# Side-chain swaps in a nanobody against a Xanthomonadaceae helix-turn-helix protein

Target sequence: MQTSFPFIAMMPPPKDAPDALISRVSSESEAVAVAMQARGFKQSWYAAHLGKSEAYISQIVNGHRRVPDWFVEPFCVLSGSNLLRQYRDWQEALAMVREQSCARRAIRQMAEQLRAVA

Starting nanobody: QVQLQESGGGLVQAGGSLRLSCAASGNSIRNFRVGWYRQAPGKERELVASILPSGSPWYADSVKGRFTISRDNAKNTVYLQMNSLKPEDTAVYYCAAVDESDYDDSDSDKDDYDYWGQGTQVTVSS

Computed backbone of the complex, before any changes:
Amino acid sequence: MQTSFPFIAMMPPPKDAPDALISRVSSESEAVAVAMQARGFKQSWYAAHLGKSEAYISQIVNGHRRVPDWFVEPFCVLSGSNLLRQYRDWQEALAMVREQSCARRAIRQMAEQLRAVA
Amino acid sequence: QVQLQESGGGLVQAGGSLRLSCAASGNSIRNFRVGWYRQAPGKERELVASILPSGSPWYADSVKGRFTISRDNAKNTVYLQMNSLKPEDTAVYYCAAVDESDYDDSDSDKDDYDYWGQGTQVTVSS
Repeated sequence: MQTSFPFIAMMPPPKDAPDALISRVSSESEAVAVAMQARGFKQSWYAAHLGKSEAYISQIVNGHRRVPDWFVEPFCVLSGSNLLRQYRDWQEALAMVREQSCARRAIRQMAEQLRAVA
Repeated sequence: QVQLQESGGGLVQAGGSLRLSCAASGNSIRNFRVGWYRQAPGKERELVASILPSGSPWYADSVKGRFTISRDNAKNTVYLQMNSLKPEDTAVYYCAAVDESDYDDSDSDKDDYDYWGQGTQVTVSS
């Protein structure tokens, strides 16, 4: 269940990042860091508005903590950018493609092992 | 259920070193994220170091370069090596842990850590 953030409901909708920027981002933590730097607010500002410690925000930015599902929407609003959500959507699409490829490779490898004992 | 027990605290002069241990029992903490918090009198508890199941560490700015967190899964124990200690490091140090494989991140109000030790006192004299 998503958490309610009354301050965030008062803010304008975030803007979509261009595809070129999305394709250059290498992690969710980098997407967060890029959006925060572009906005220009300190980590303490985000911590206060998200009800979390500065350590929590630092851990997300540094990749020590995965970006939780509840974080995405309110962060995009606070930062004014959809970059994080767009990156996550992109990565989910890539993961589905990779899963299909891995399944096919695993079958081929097991078939090779089966032939080797025949 | 996991029970955590800290040890290794004590009195040390500024510039000295201590090694804290967080021994876990009841279950393996191999898949747990484990953190060290500290609380000085009259201050709020703060996270100073954390270690992932992979062994990847995180440090608060106030302790970077002086503290090192590590884990020994065979002993079911997490360590905090504290070097170049300062009087401002004086606090009760708590070990805290959460199972990363079962961590629910759908609710922003959920506590970060499920299991806590009772704490060990570290006192740094000038």

The site on this helix-turn-helix protein includes helical residues from Ala55 to Asn62, the loop from Gly63 to Pro68, and Asp69 and Trp70 just beyond. The nanobody's CDR2 loop meets target His64 and the preceding helix, while its acidic CDR3 faces target Arg65 and Arg66. Numbering is sequential along each chain and follows no antibody scheme.

All structures and binding effects here are computed predictions, which only experiments could confirm. Each trial swaps binder residues in the parent, the best design so far, and is compared with it.

## Trial 1: leucine 52 to phenylalanine, serine 106 to phenylalanine

The double swap is far inferior by the score, and no reliable pose emerges. In the parent, CDR2 Leu52 rests against target His64, and CDR3 Ser106 grazes target Met1, Gln2 and Trp70. Either new ring could crowd its surroundings.

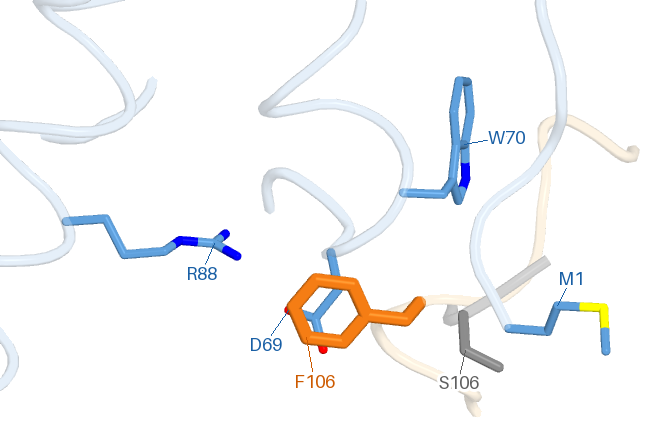
Serine 106 to phenylalanine, overlaid on the parent's pose near target Met1, Asp69, Trp70 and Arg88, with the old side chain gray, the new one orange and target residues blue. These views use one predicted model apiece and draw its polar contacts as dashes; some don't hold up in repeat predictions, and the text doesn't count them.

## Trial 2: aspartate 104 to serine

By the score, this CDR3 swap is inferior. Neither side chain holds a steady target contact. Binder Tyr103 gains packing on target Arg66 while binder Asp112 loses packing on target Tyr56, suggesting an indirect effect through the loop.

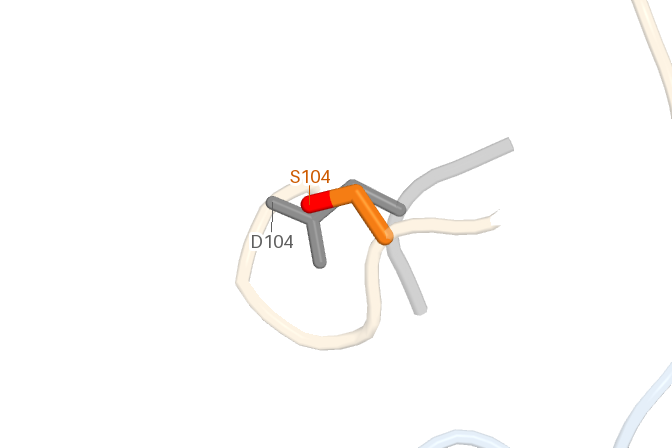
Aspartate 104 to serine, with no target residue close enough to draw.

## Trial 3: arginine 33 to tyrosine, serine 56 to proline, tryptophan 58 to serine, aspartate 109 to glutamate

The score places this variant far below the parent, and its placement is uncertain. The parent's CDR2 Trp58 covers target Ala55, Ser58, Gln59 and His64 and hydrogen-bonds to that serine. Losing so broad a ring could outweigh removing the repulsion between CDR1 Arg33 and target Arg65, though no swap is isolated.

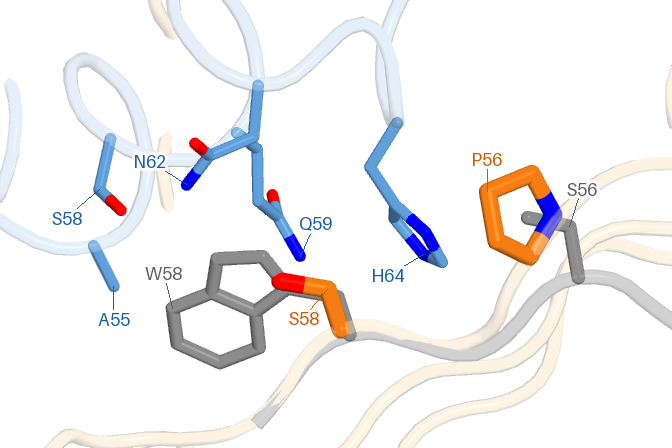
Tryptophan 58 to serine and serine 56 to proline, overlaid near target Ala55, Ser58, Gln59 and His64.

## Trial 4: proline 57 to serine, aspartate 105 to glutamate

This pair is inferior by the score and lacks a dependable pose. Binder Pro57 only brushes target His64, but may stiffen CDR2. Binder Asp105 forms a salt bridge with target Arg66 and packs on target Pro68, close to the like-charged target Asp69. Glutamate keeps that charge but may misplace it.

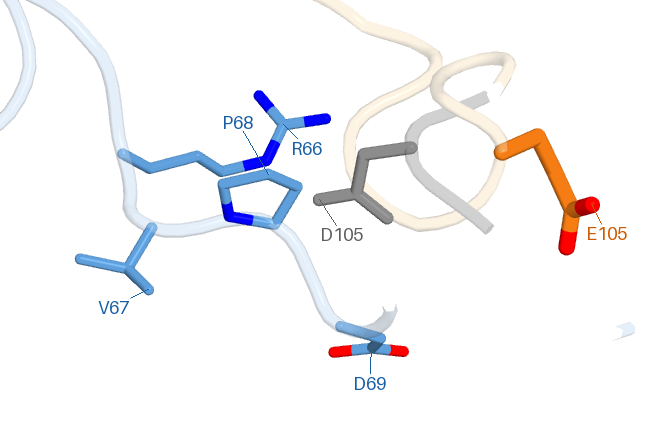
Aspartate 105 to glutamate, overlaid near target Arg66, Pro68 and Asp69.

## Trial 5: tryptophan 58 to arginine

On its own, this swap is far inferior by the score, leaving the complex poorly defined. Arginine can donate hydrogen bonds, but probably cannot replace the flat indole surface spanning the target helix and His64. It also brings positive charge to an already basic region.

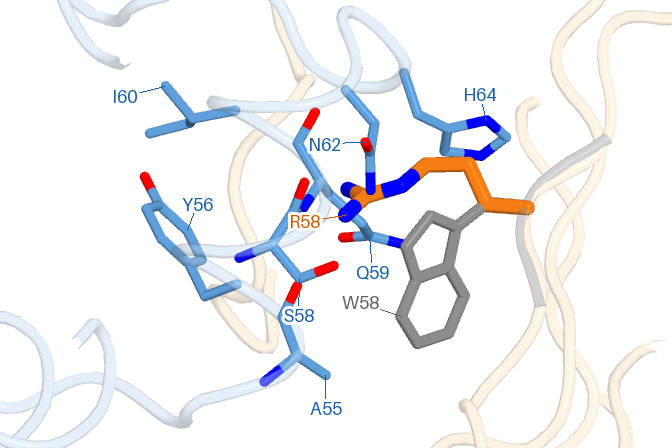
Tryptophan 58 to arginine, overlaid near target Ala55, Ser58, Gln59 and His64.

## Trial 6: serine 106 to lysine, aspartate 107 to glutamate, serine 108 to glycine, aspartate 112 to tyrosine

These CDR3 swaps prove far inferior by the score, with no trustworthy pose. Tyrosine removes the salt bridge from binder Asp112 to target Arg65. Glycine removes the side chain of binder Ser108, a residue that packs on target Trp70, and may loosen its backbone bond to target Lys52. Either loss could contribute.

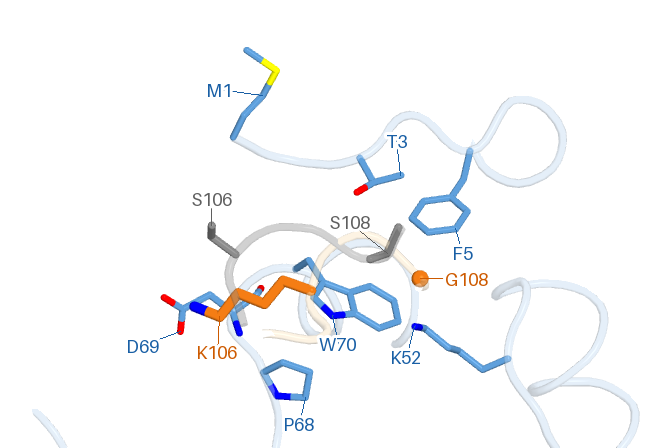
Serine 108 to glycine and serine 106 to lysine, overlaid near target Lys52, Pro68, Asp69 and Trp70.

## Trial 7: glutamate 100 to tyrosine, tyrosine 103 to aspartate, aspartate 107 to tryptophan, aspartate 112 to leucine

The result is far inferior by the score and cannot be placed reliably. In the parent's CDR3, Glu100 pairs with target Arg66, Asp112 pairs with target Arg65, and Tyr103 hydrogen-bonds to both arginines. Replacing all three plausibly dismantles this polar network.

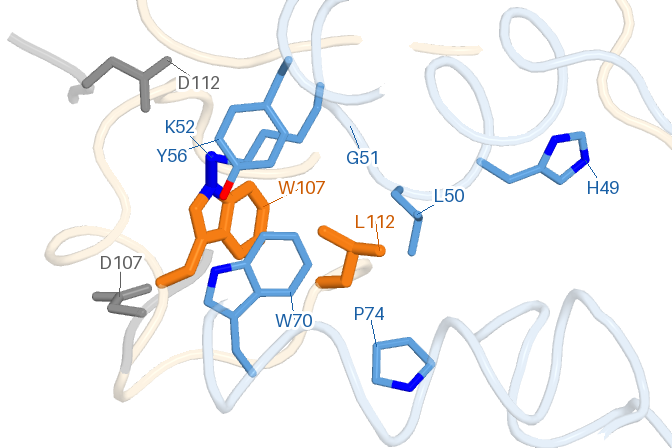
Aspartate 107 to tryptophan and aspartate 112 to leucine, with target Lys52, Tyr56 and Trp70.

## Trial 8: serine 54 to aspartate

This CDR2 swap is superior by the score and becomes the parent. Neither residue touches the target steadily, so contacts do not explain the gain. Long-range attraction to the basic target loop is one possibility.

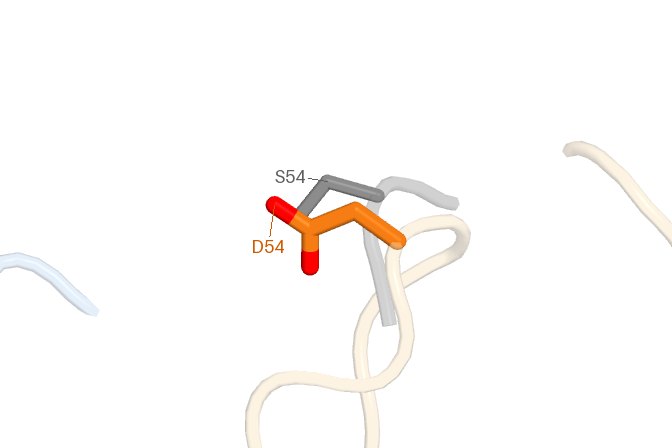
Serine 54 to aspartate, with no target residue within drawing range.

## Trial 9: serine 50 to leucine, aspartate 107 to phenylalanine, serine 108 to tryptophan, aspartate 109 to histidine

By the score the variant is far inferior, and it has no convincing pose. Leucine cannot make the side-chain hydrogen bond that CDR2 Ser50 forms with target His64. Three consecutive rings in CDR3 may also crowd target Met1 and Trp70.

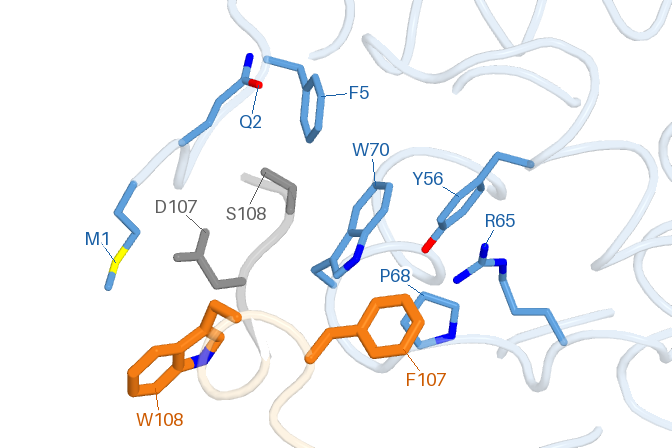
Aspartate 107 to phenylalanine and serine 108 to tryptophan, overlaid near target Met1, Tyr56, Pro68 and Trp70.

## Trial 10: tryptophan 58 to histidine

Histidine here is far inferior by the score, and the binder's position becomes uncertain. It retains an aromatic ring and hydrogen-bonding capacity but covers less surface. Taken with the arginine result, this suggests that the patch around target Ala55, Gln59 and His64 needs tryptophan's breadth.

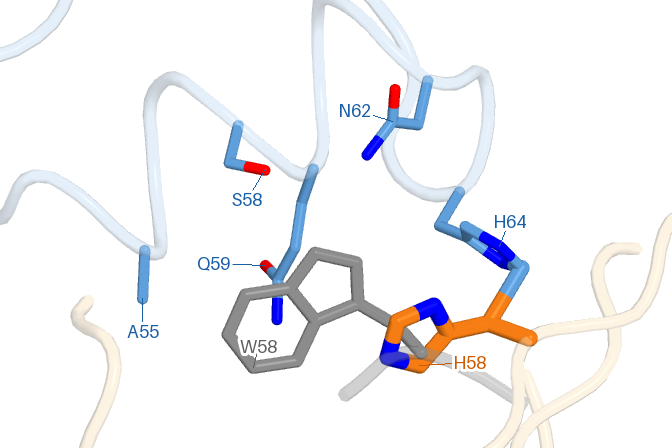
Tryptophan 58 to histidine, with target Ala55, Ser58, Gln59, Asn62 and His64.

## Trial 11: aspartate 104 to serine

Repeated in the parent carrying Asp54, this swap is far inferior by the score. Binder position 104 again has no steady target contact before or after, so the interface offers no direct explanation.

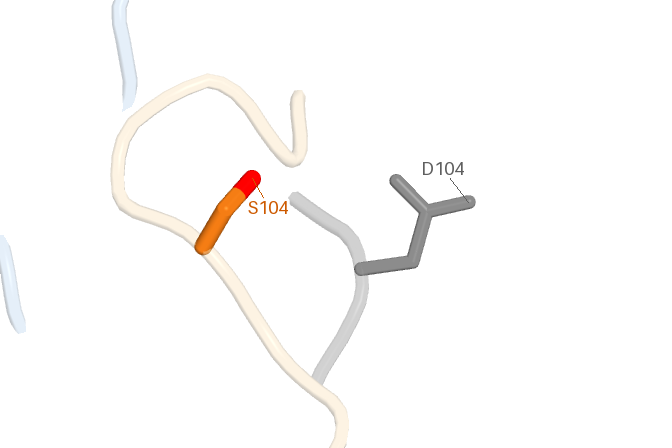
Aspartate 104 to serine, with no target residue near enough to show.

## Trial 12: aspartate 104 to serine, aspartate 105 to arginine

Together these swaps are about level with the parent by the score and are not kept. The pose shifts, and binder Ser104 hydrogen-bonds to target Arg66. Where binder Asp105 sat near the like-charged target Asp69, arginine packs on it and forms a salt bridge with target Glu92, despite the nearby positive target Arg88. Binder Arg33 gains a hydrogen bond to the target His64 backbone. Comparison with trial 11 suggests that Arg105 offsets the cost of Ser104.

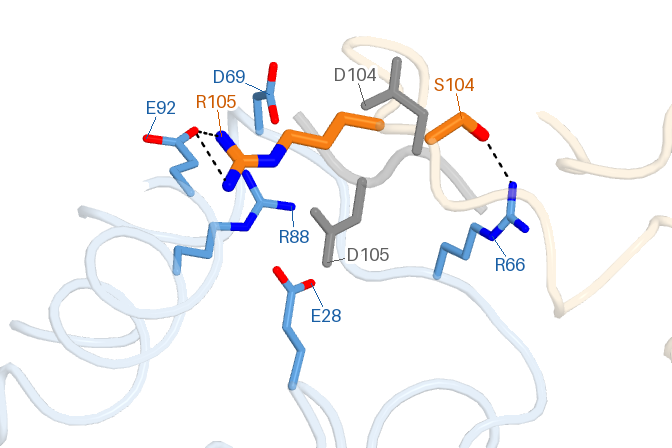
Aspartate 105 to arginine and aspartate 104 to serine, with target Arg66, Asp69, Arg88 and Glu92.

## Trial 13: tyrosine 103 to lysine, aspartate 104 to serine, aspartate 105 to arginine, aspartate 114 to serine

This CDR3 combination is superior by the score, and all four swaps carry forward. In a shifted pose, binder Arg105 forms salt bridges with both target Asp69 and Glu92, and binder Arg33 again bonds to the target His64 backbone. Binder Lys103 gives up the tyrosine's packing on target Arg66, and neither it nor Ser114 holds a steady contact. These two swaps distinguish the variant from trial 12, so one or both may help indirectly.

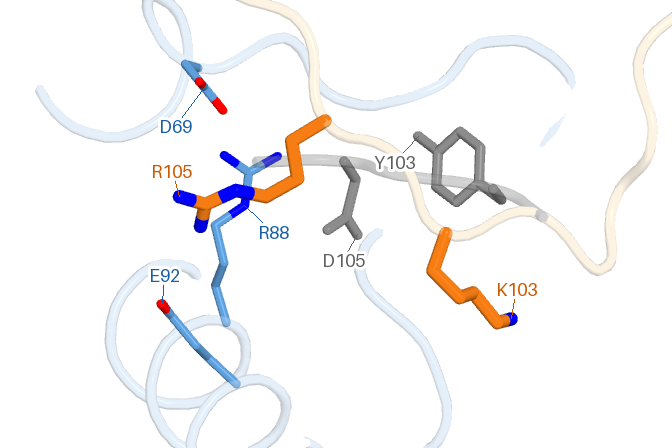
Aspartate 105 to arginine and tyrosine 103 to lysine, with target Asp69, Arg88 and Glu92.

## Trial 14: serine 106 to arginine, tyrosine 113 to glutamate

The score rates this CDR3 pair superior, making it the parent. Binder Arg106 keeps the serine's backbone hydrogen bond with target Asp69 and adds packing on target Arg66 and Pro68, which its long side chain suits. Binder Glu113 loses the tyrosine's faint touch on target His64. Elsewhere, binder Ser50 regains packing on that histidine, and binder Asp109 gains a hydrogen bond to target Tyr56. Credit cannot be divided between the swaps.

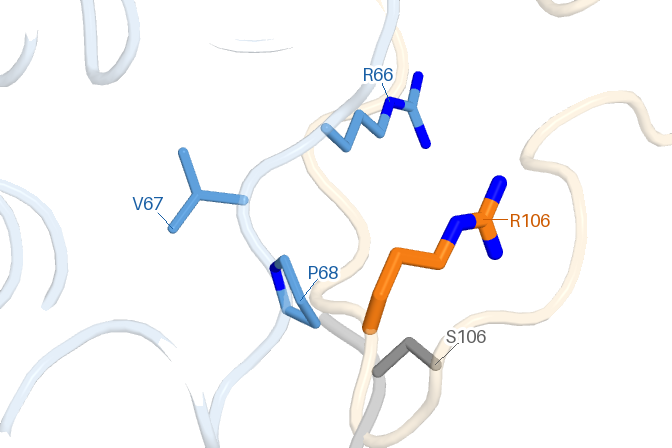
Serine 106 to arginine, with target Arg66, Val67 and Pro68.

## Trial 15: serine 56 to phenylalanine, aspartate 109 to asparagine

These swaps are far inferior by the score. The parent's Asp109 forms a salt bridge with target Lys52 and hydrogen-bonds to target Tyr56 and Trp70. Asparagine, similar in size but neutral, keeps none of these contacts, and the pose shifts. Binder Phe56 merely skims target Asn62 and His64. The lost charge is a likely cause, though it is not tested alone.

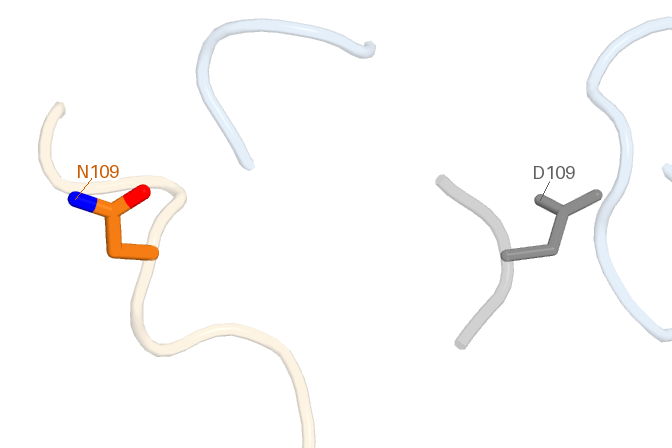
Aspartate 109 to asparagine, with no target residue close enough to appear.

## Trial 16: arginine 33 to methionine, glutamate 100 to aspartate, arginine 106 to phenylalanine, aspartate 109 to glutamate

Far inferior by the score, this variant yields no reliable pose. Methionine cannot reproduce a side-chain hydrogen bond from binder Arg33 to the target His64 backbone, and a rigid ring may fit poorly where binder Arg106 lies. Glutamate at 109 preserves the charge but may overreach the site beside target Lys52.

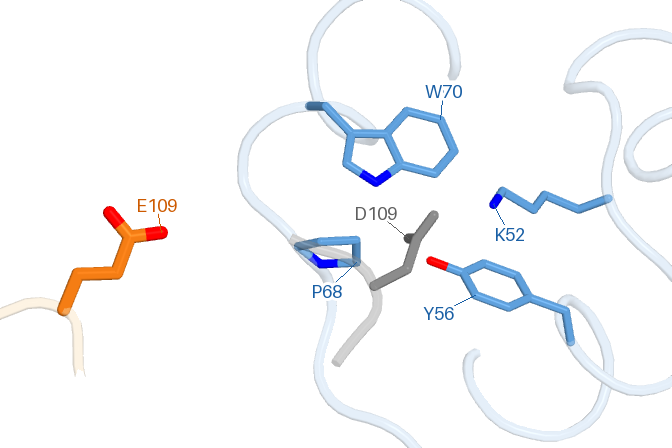
Aspartate 109 to glutamate, overlaid near target Lys52, Tyr56, Pro68 and Trp70.

## Trial 17: arginine 33 to threonine, serine 50 to glycine, serine 104 to lysine, aspartate 111 to phenylalanine

The score marks this set as far inferior, and the complex is ill defined. Binder Arg33 and Ser50 both hydrogen-bond to and pack on target His64, so shortening them plausibly leaves it unsupported. Binder Lys104 may also be repelled by target Arg66.

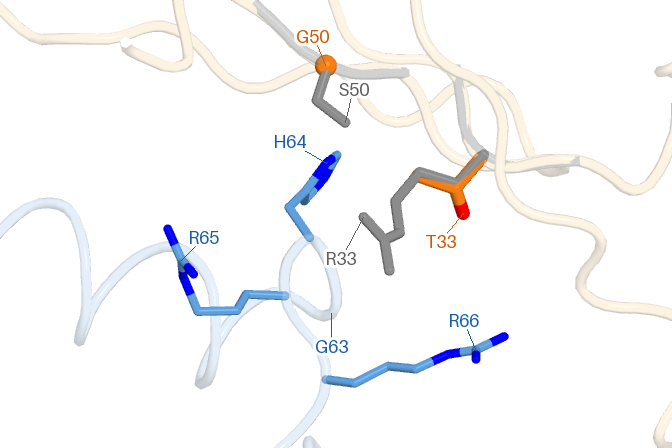
Arginine 33 to threonine and serine 50 to glycine, overlaid near target Gly63, His64, Arg65 and Arg66.

## Final design

The best design comes from trial 14 and carries Asp54, Lys103, Ser104, Arg105, Arg106, Glu113 and Ser114. It is far superior to the start by the score, with a confidently predicted interface.

Final sequence: QVQLQESGGGLVQAGGSLRLSCAASGNSIRNFRVGWYRQAPGKERELVASILPDGSPWYADSVKGRFTISRDNAKNTVYLQMNSLKPEDTAVYYCAAVDESDKSRRDSDKDDESYWGQGTQVTVSS

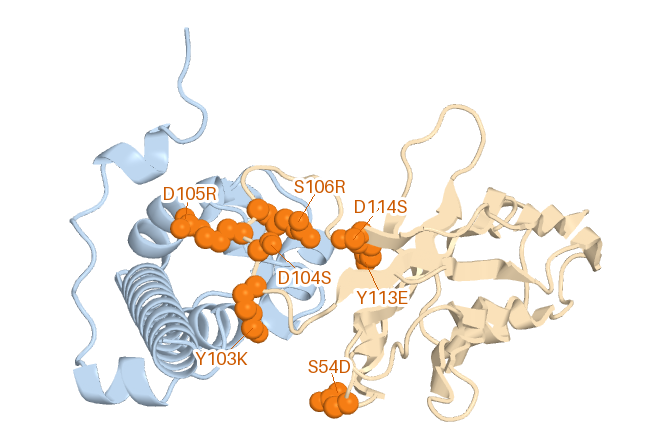
The final complex, with the target pale blue, the binder pale orange and side chains that differ from the start as orange spheres.

## What this target wants from a binder

The predictions favor enclosing target His64 with binder Arg33, a small hydroxyl at 50, leucine at 52 and tryptophan at 58, whose broad ring also covers the adjacent helix. In CDR3, they favor arginine at 105 toward target Asp69 and Glu92, a long side chain at 106 along target Arg66 and Pro68, and aspartate at 109 against target Lys52, Tyr56 and Trp70. Binder Asp99, Asp102 and Asp112 hold target Arg66 through hydrogen bonds involving backbone atoms. Aspartate at 54 is favored despite making no steady contact.

The predictions most clearly disfavor replacing binder Trp58, or changing Asp104 to serine without accompanying swaps. Less certainly, because the swaps come in groups, they argue against neutralizing Asp109, shortening the binder residues around target His64, and adding bulky rings to CDR3.